A threonine at the end of a short loop, offering both its hydroxyl and its backbone for hydrogen bonds, marks this site on a MaoC family dehydratase from Lactobacillales.

Target sequence: MKMKDNAIWLGECEVGDSYVSDTYEVTEEEIIAFAKQYDPQYFHTDPEKAKDSFFKGLASSGWLTAAIMMKLQVASNPFGFDLVGVEVKLEWPSPTRAGDILHIRTEIKDIKMSRSKPNQGILTVETITKNQKDEVRMVMQNKILGFTRPK

Starting minibinder, 71 residues: SKYNEKDIVEAYINTLRRKLAESDDPEAVLEEALALVDRVYKSKAEAGINLSPKGTRELVKERHREIVAAQ

This is the structural model for those sequences.
């Protein structure tokens, strides 16, 4: 559910502004279920075989971590305009594990106003996904389309 | 690297606020929030990070009282 009453629009935020999400608990069952459907590599689906993998145990698909991040982002999004991504870069410094309790922090890194379209621009944001042990599970840099407050 | 609890503590409070807004049973929400804190500190202890949950638990209780009182 969005916090609609205090929505922030382009021109009402600054570089360095940041937002923190709710928590999300990751279960083994959802790691396996997602992987069976979308990323069926053995180290995402089979806890026993995963012990001998690069990850040395069951690891979440990086794409599940990204999906959880988007859920947390939607729930904590302060912006009044629709979130329309233009460009994204993702890094997974370490794998998400069953029992992780994730949260995200999003920070505005750049704001570029359009010269030709006065009511819009591009926001560059960085979102860091961490677990309860301060381990970084994902870093996203995202360029999103932003709009000024409707008159 | 230094252990930073500030953001995850803020995340606990954001979770608490959202669940209180969605629920008719504020005491059940508090119990769930405290259980989450306890699971986090247990997970930290298993990883060798031995911190007391007491401060964070008291903060959650304080914020719960404040949010419920404002309703």
């Amino acid at each position: 559910m969005k916090m609609k009453d205090n929505a922030i629009w382009l021109g009402e935020c600054e570089v360095g502004d940041s937002y923190v999400s709710d928590t999300y608990e990751v279960t083994e069952e959802e790691i396996i279920a997602f992987a069976k459907q979308y990323d069926p590599q053995y180290f995402h689906t089979d806890p026993e075989k995963a012990k001998d993998s690069f990850f040395k145990g069951l690891a979440s698909s990086g794409w599940l971590t990204a999906a959880i991040m988007m859920k947390l982002q939607v729930a904590s999004n302060p912006f009044g305009f629709d979130l329309v991504g233009v460009e994204v870069k993702l890094e997974w410094p370490s794998p998400t594990r069953a029992g992780d309790i994730l949260h995200i922090r999003t920070e505005i890194k750049d704001i570029k106003m359009s010269r030709s379209k006065p009511n819009q621009g591009i926001l560059t944001v960085e979102t860091i996904t961490k677990n309860q042990k301060d381990e970084v599970r994902m870093v996203m840099q995202n360029k999103i389309l932003g709009f000024t407050r409707p008159k | 690297s230094k252990y930073n609890e500030k953001d995850i503590v803020e995340a606990y409070i954001n979770t608490l606020r959202r669940k209180l807004a969605e629920s008719d049973d504020p005491e059940a929400v508090l119990e769930e929030a405290l259980a989450l804190v306890d699971r986090v500190y247990k997970s930290k202890a298993e990883a060798g990070i031995n911190l007391s949950p007491k401060g964070t638990r008291e903060l959650v209780k304080e914020r719960h009282r404040e949010i419920v009182a404002a309703q």

That threonine is target Thr23. The binder's first helix runs along target Val20 to Thr23 and also meets His103 and Arg105, while its second helix reaches target Glu25, Ile101 and Gln132. All structures and binding outcomes here are predictions, with no measurements behind them. Each candidate is made from the template, the best design so far, and compared with it.

## Candidate 1: R39N

R39N is predicted to weaken binding sharply. Binder Arg39, on helix 2, forms a salt bridge with target Glu25. Asparagine is shorter and uncharged, and with it the binder cannot be placed reliably, so the missing charge pair is the likely cause.

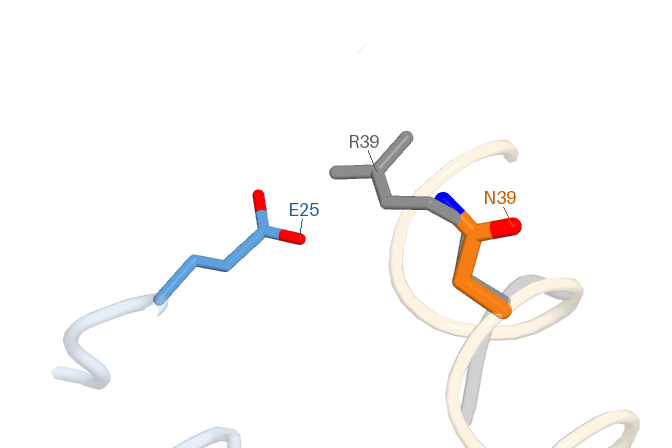
R39N near target Glu25, overlaid on the template's pose, with the old side chain gray, the new one orange and the target blue. Each close-up shows one of several predicted models, with close polar atoms joined by dashes; the text counts only contacts that most of the models share.

## Candidate 2: K44L

With K44L, computed binding goes up substantially. Binder Lys44 on helix 2 only grazes target Gln132 and Lys133, whereas leucine rests against Lys133. It probably gains by covering that lysine's hydrocarbon stem without bringing a positive charge alongside. This becomes the template.

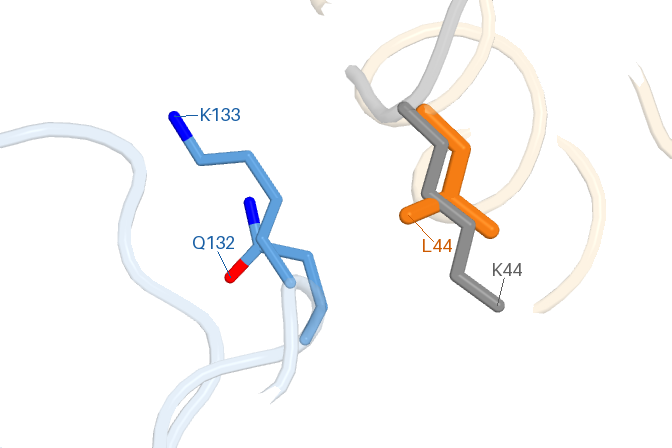
K44L beside target Gln132 and Lys133.

## Candidate 3: Y12F+R18A+A47F

The modelled interface deteriorates badly with Y12F+R18A+A47F. Binder Ala18 gives up arginine's salt bridge to target Asp22 and its hydrogen bond to the Ala75 backbone. Binder Phe12 hardly reaches target Thr23, though Phe47 gains contact with target Lys133. Losing the arginine is a plausible cause, but it is not tested alone.

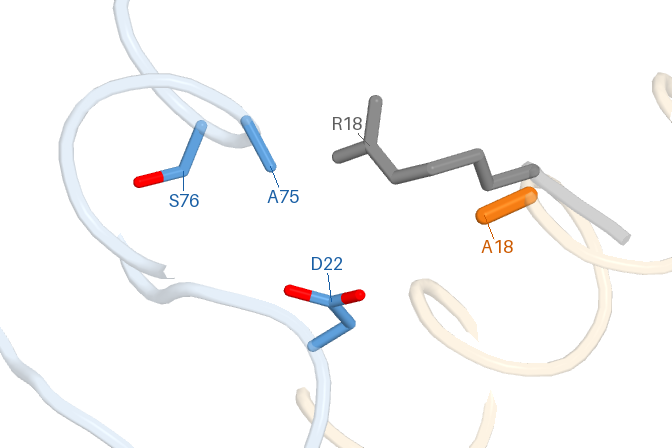
R18A with target Asp22, Ala75 and Ser76.

## Candidate 4: A11M+L36N+R39H

A11M+L36N+R39H is expected to be a much weaker binder. No dependable pose emerges. In the template, binder Ala11 sits against target His103, Leu36 covers target Thr23 and Ile101, and Arg39 pairs with target Glu25. Crowding, lost nonpolar contact and lost charge could each contribute.

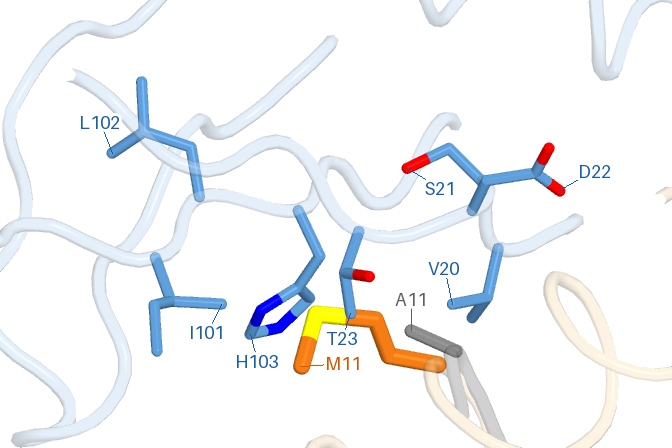
A11M overlaid on the template's pose, among target Val20 to Thr23 and Ile101 to His103.

## Candidate 5: K2L+D7E+R18F

Computed binding goes down steeply with K2L+D7E+R18F, and the binder's placement becomes uncertain. Its Lys2 has no lasting target contact to lose. However, Phe18 cannot keep the salt bridge to target Asp22, and the longer Glu7 may fit target Arg105 less well than aspartate does.

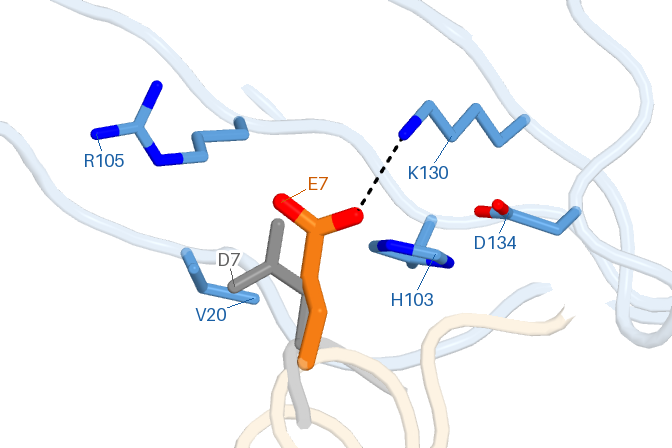
D7E with nearby target residues, including Val20, His103 and Arg105.

## Candidate 6: I8L+Y12L+L59I

The modelled interface improves with I8L+Y12L+L59I. On helix 1, Leu8 keeps contact with target Gln132 but leaves His103, and Leu12 takes over tyrosine's place against target Thr23. Ile59 on helix 3 stays out of the interface. Binder Asn14 gains a hydrogen bond to the target Ser21 backbone, suggesting that helix 1 seats better. All three swaps enter the template.

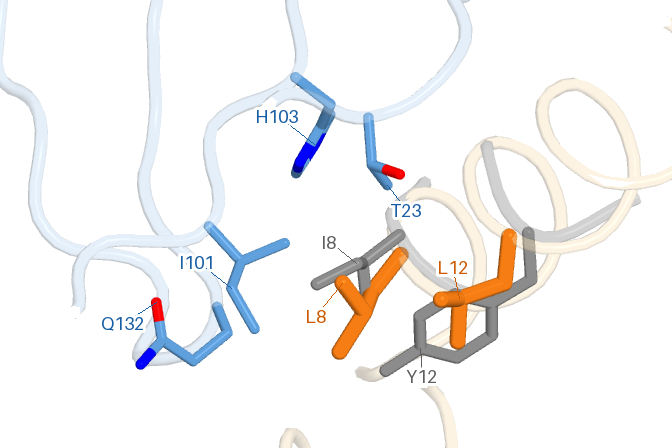
I8L+Y12L facing target Thr23, Ile101, His103 and Gln132.

## Candidate 7: E10S+V40I+S43D

E10S+V40I+S43D is predicted to be neutral. Each new binder residue does the old job: Ser10 touches target Val20, Ile40 keeps target Ile101 while adding Gln132, and Asp43 still hydrogen-bonds to that glutamine. The template stays as it is.

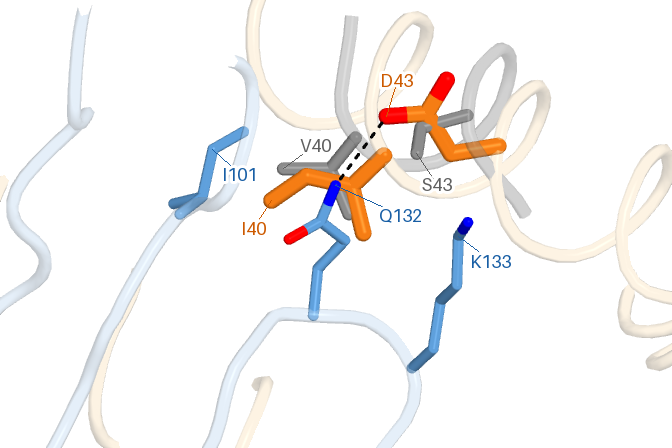
V40I+S43D near target Ile101, Gln132 and Lys133.

## Candidate 8: Y3R+E10F+R18D

Y3R+E10F+R18D is predicted to be strongly deleterious. In the template, binder loop residue Tyr3 hydrogen-bonds to the target Gln132 backbone and lies against Lys133 and Asp134. Arg3 instead ends up near target Arg105, and Asp18 faces target Asp22, so both probably suffer repulsion. Binder Phe10 retains the contact with target Val20.

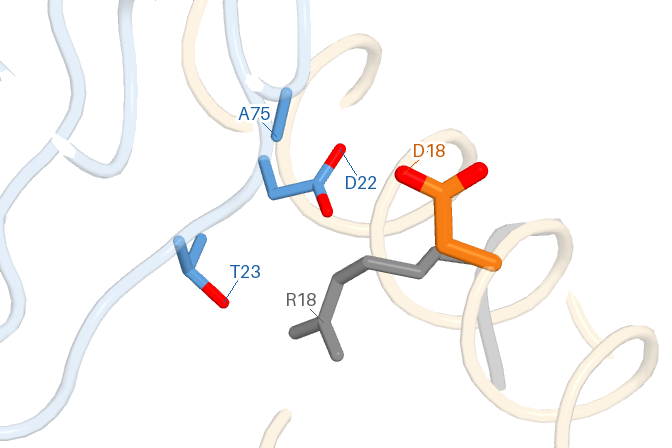
R18D with target Asp22, Thr23 and Ala75.

## Candidate 9: Y3R+E10D+V40F

Y3R+E10D+V40F is predicted to weaken binding greatly. Binder Arg3 again approaches target Arg105, Asp10 loses target Val20, and Phe40 touches target Ile101 and Gln132. Sharing Y3R with the previous candidate makes that swap a suspect, without isolating it.

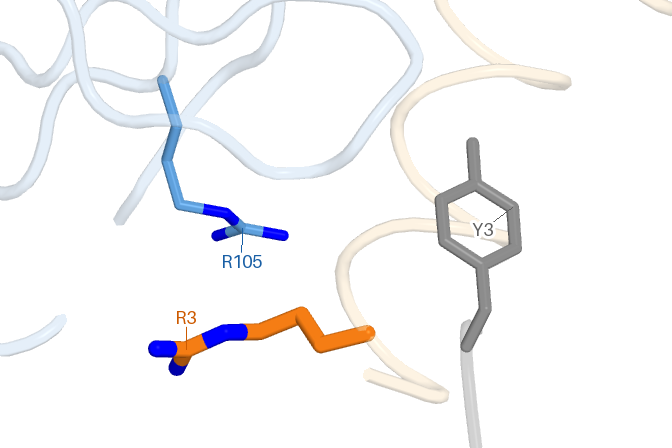
Y3R near target Arg105, with the template overlaid on the candidate's pose.

## Candidate 10: L12A

With L12A, computed binding goes down. Binder Leu12 lies against target Thr23, which alanine scarcely reaches. Threonine has a methyl group as well as a hydroxyl, and covering it seems to call for a longer nonpolar side chain.

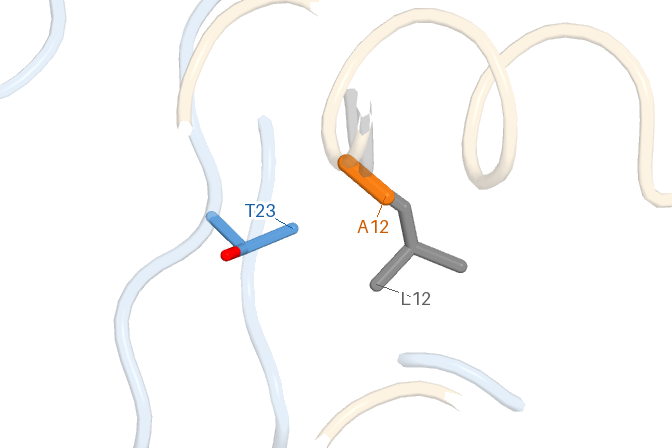
L12A beside target Thr23.

## Candidate 11: D7P+A11S+L44R

D7P+A11S+L44R is expected to be a weaker binder. Pro7 removes the binder's salt bridge to target Arg105, while Ser11 keeps alanine's contacts. Binder Arg44 leaves target Lys133 and hydrogen-bonds to the Gln132 backbone, a bond that binder Tyr3 loses. The new bond may therefore be only a trade.

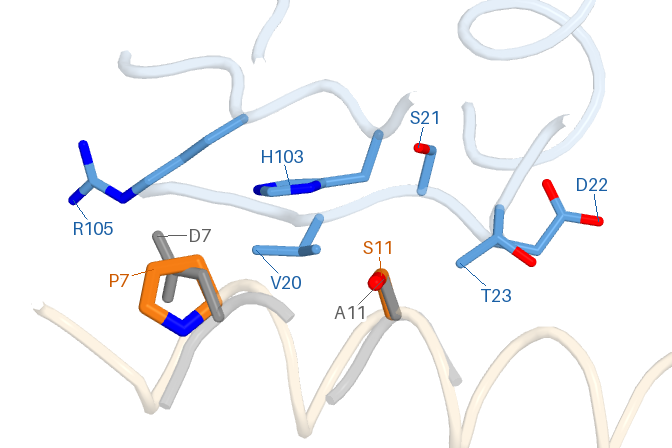
D7P+A11S with target Val20 to Thr23, His103 and Arg105.

## Candidate 12: A69E

A69E leaves computed binding essentially unchanged. Neither side chain at this helix 3 position engages the target, so the added charge has no evident partner there. The swap is not kept.

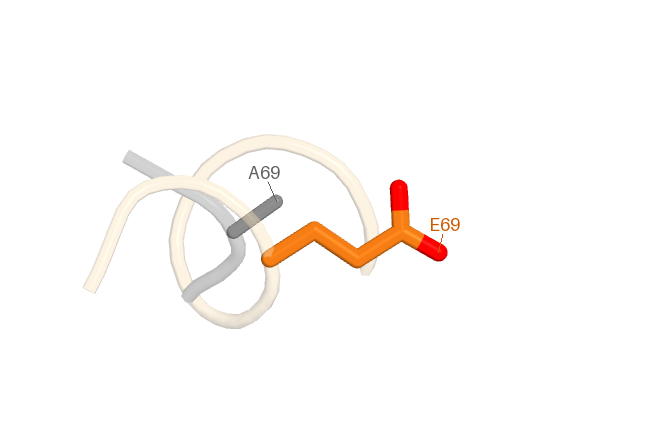
A69E, with no target residue close enough to draw.

## Candidate 13: L8F

The modelled interface deteriorates with L8F. Binder Leu8 touches target Gln132, and phenylalanine extends this to Thr23, Ile101 and His103. Yet binder Asn14, Val40 and Ser43 lose packing against target Ser21, Ile101 and Gln132, respectively. The ring may win its contacts by displacing its neighbours.

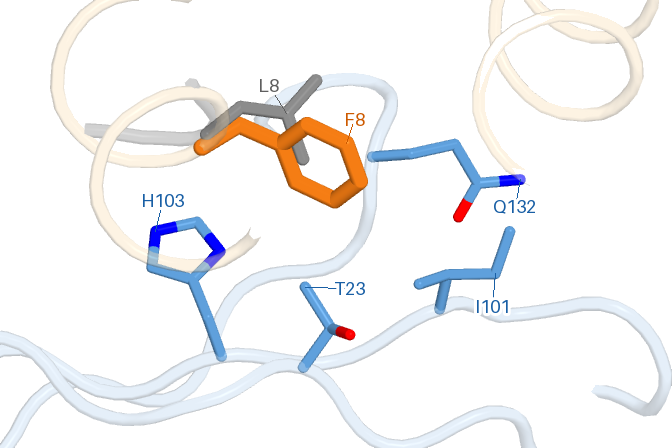
L8F among target Thr23, Ile101, His103 and Gln132.

## Candidate 14: L8V+A11M+L36Y

L8V+A11M+L36Y is predicted to be highly deleterious, and yields no trustworthy pose. The swaps alter binder residues that rest on target Gln132, Asp22, His103 and Glu25. Both candidates containing Met11 lose their placement, hinting at limited room there, although each carries other swaps.

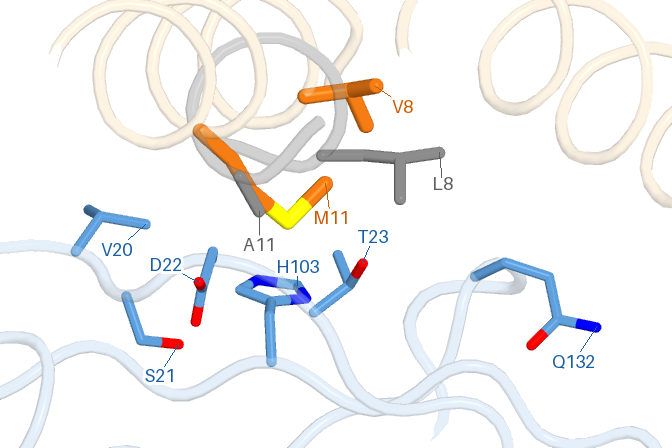
L8V+A11M with target Val20 to Thr23, His103 and Gln132.

## Candidate 15: T15N

T15N is predicted to weaken binding. Binder Thr15 on helix 1 hydrogen-bonds to both the backbone and the side chain of target Thr23. Asparagine keeps only the side-chain bond, which suggests that polarity is not enough without the geometry to reach the backbone.

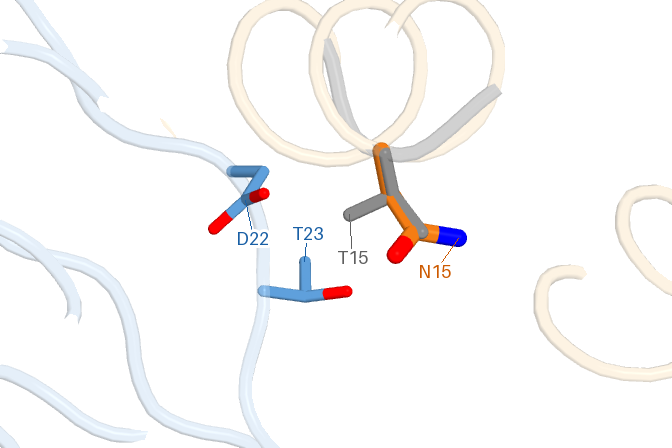
T15N beside target Asp22 and Thr23.

## Candidate 16: T15Q+V40I+K54N

Computed binding holds about level with T15Q+V40I+K54N. Unlike asparagine, binder Gln15 preserves both kinds of bond to target Thr23, and it also engages Asp22. Binder Ile40 adds target Gln132, Asn54 makes no lasting contact, and Asn14 loses target Ser21. Gains and losses may cancel, and the template is retained.

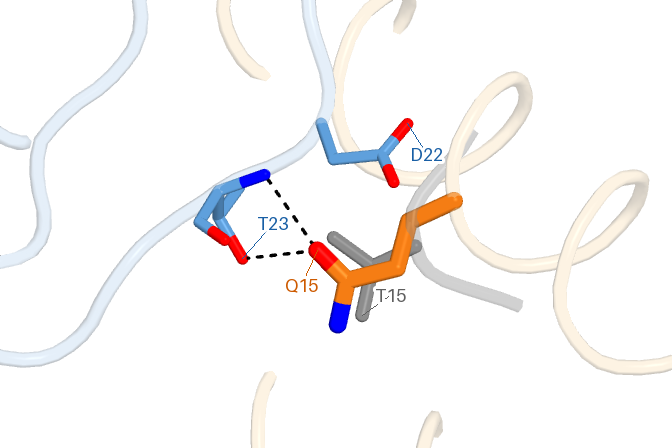
T15Q beside target Asp22 and Thr23.

## Candidate 17: E5N+L51A+S52D

E5N+L51A+S52D is predicted to strengthen binding. All three swaps lie in binder loops that had no lasting target contact at these positions, and only Asn5 now brushes target Gln132 and Asp134. Binder Tyr3 gains a hydrogen bond to the target Asp134 backbone, but the contacts do not clearly explain the gain. This becomes the template.

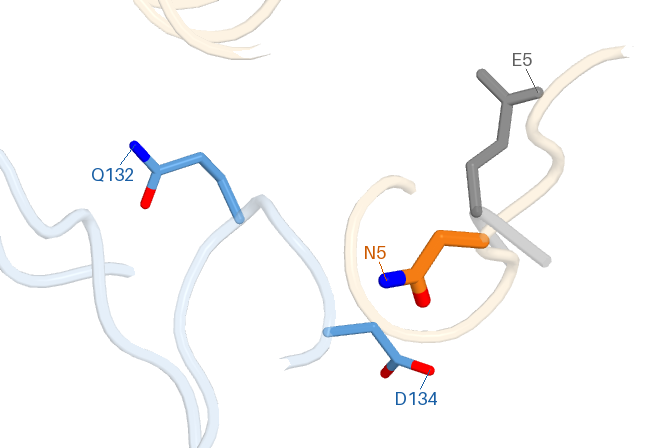
E5N near target Gln132 and Asp134.

## Candidate 18: Y3N+R18P+R39A

With Y3N+R18P+R39A, the modelled interface deteriorates severely. The binder loses tyrosine's hold on target Gln132 to Asp134, along with the salt bridges to target Asp22 and Glu25. Its Thr15 also lets go of target Thr23, perhaps because proline distorts helix 1.

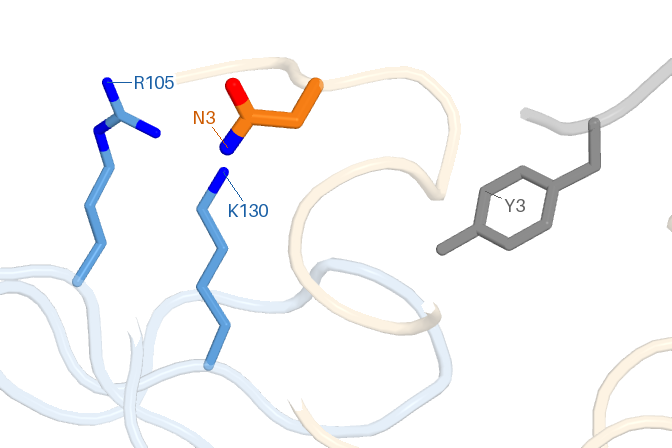
Y3N near target Arg105 and Lys130, with the template overlaid on the candidate's pose.

## What the target wants

The best design is candidate 17, which carries E5N+I8L+Y12L+K44L+L51A+S52D+L59I. It is expected to be a much stronger binder than the start, and its interface is modelled with confidence.

Final sequence: SKYNNKDLVEALINTLRRKLAESDDPEAVLEEALALVDRVYKSLAEAGINADPKGTREIVKERHREIVAAQ

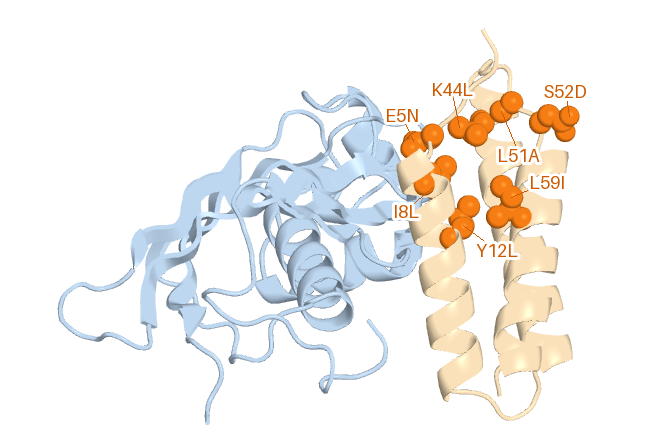
The final complex, target pale blue and binder pale orange, with side chains that differ from the start as orange spheres.

The predictions favor matched charges: binder Arg39 against target Glu25, Arg18 against target Asp22, and Asp7 against target Arg105. Only Arg39 is tested alone. They also favor hydrogen bonds to the target's backbone, made by binder Tyr3, Asn14 and Thr15, with glutamine apparently tolerated at position 15.

For packing, they favor medium-sized nonpolar side chains on the binder: Leu44 on target Lys133, the clearest single gain, plus Leu12 on target Thr23, Leu8 on target Gln132, and Leu36 and Val40 around target Ile101. Binder position 11 probably needs to stay small.

On the binder, the predictions argue against phenylalanine at 8, alanine at 12 and asparagine at 15 or 39. Less directly, they disfavor proline in helix 1 and like charges facing target Asp22 or Arg105.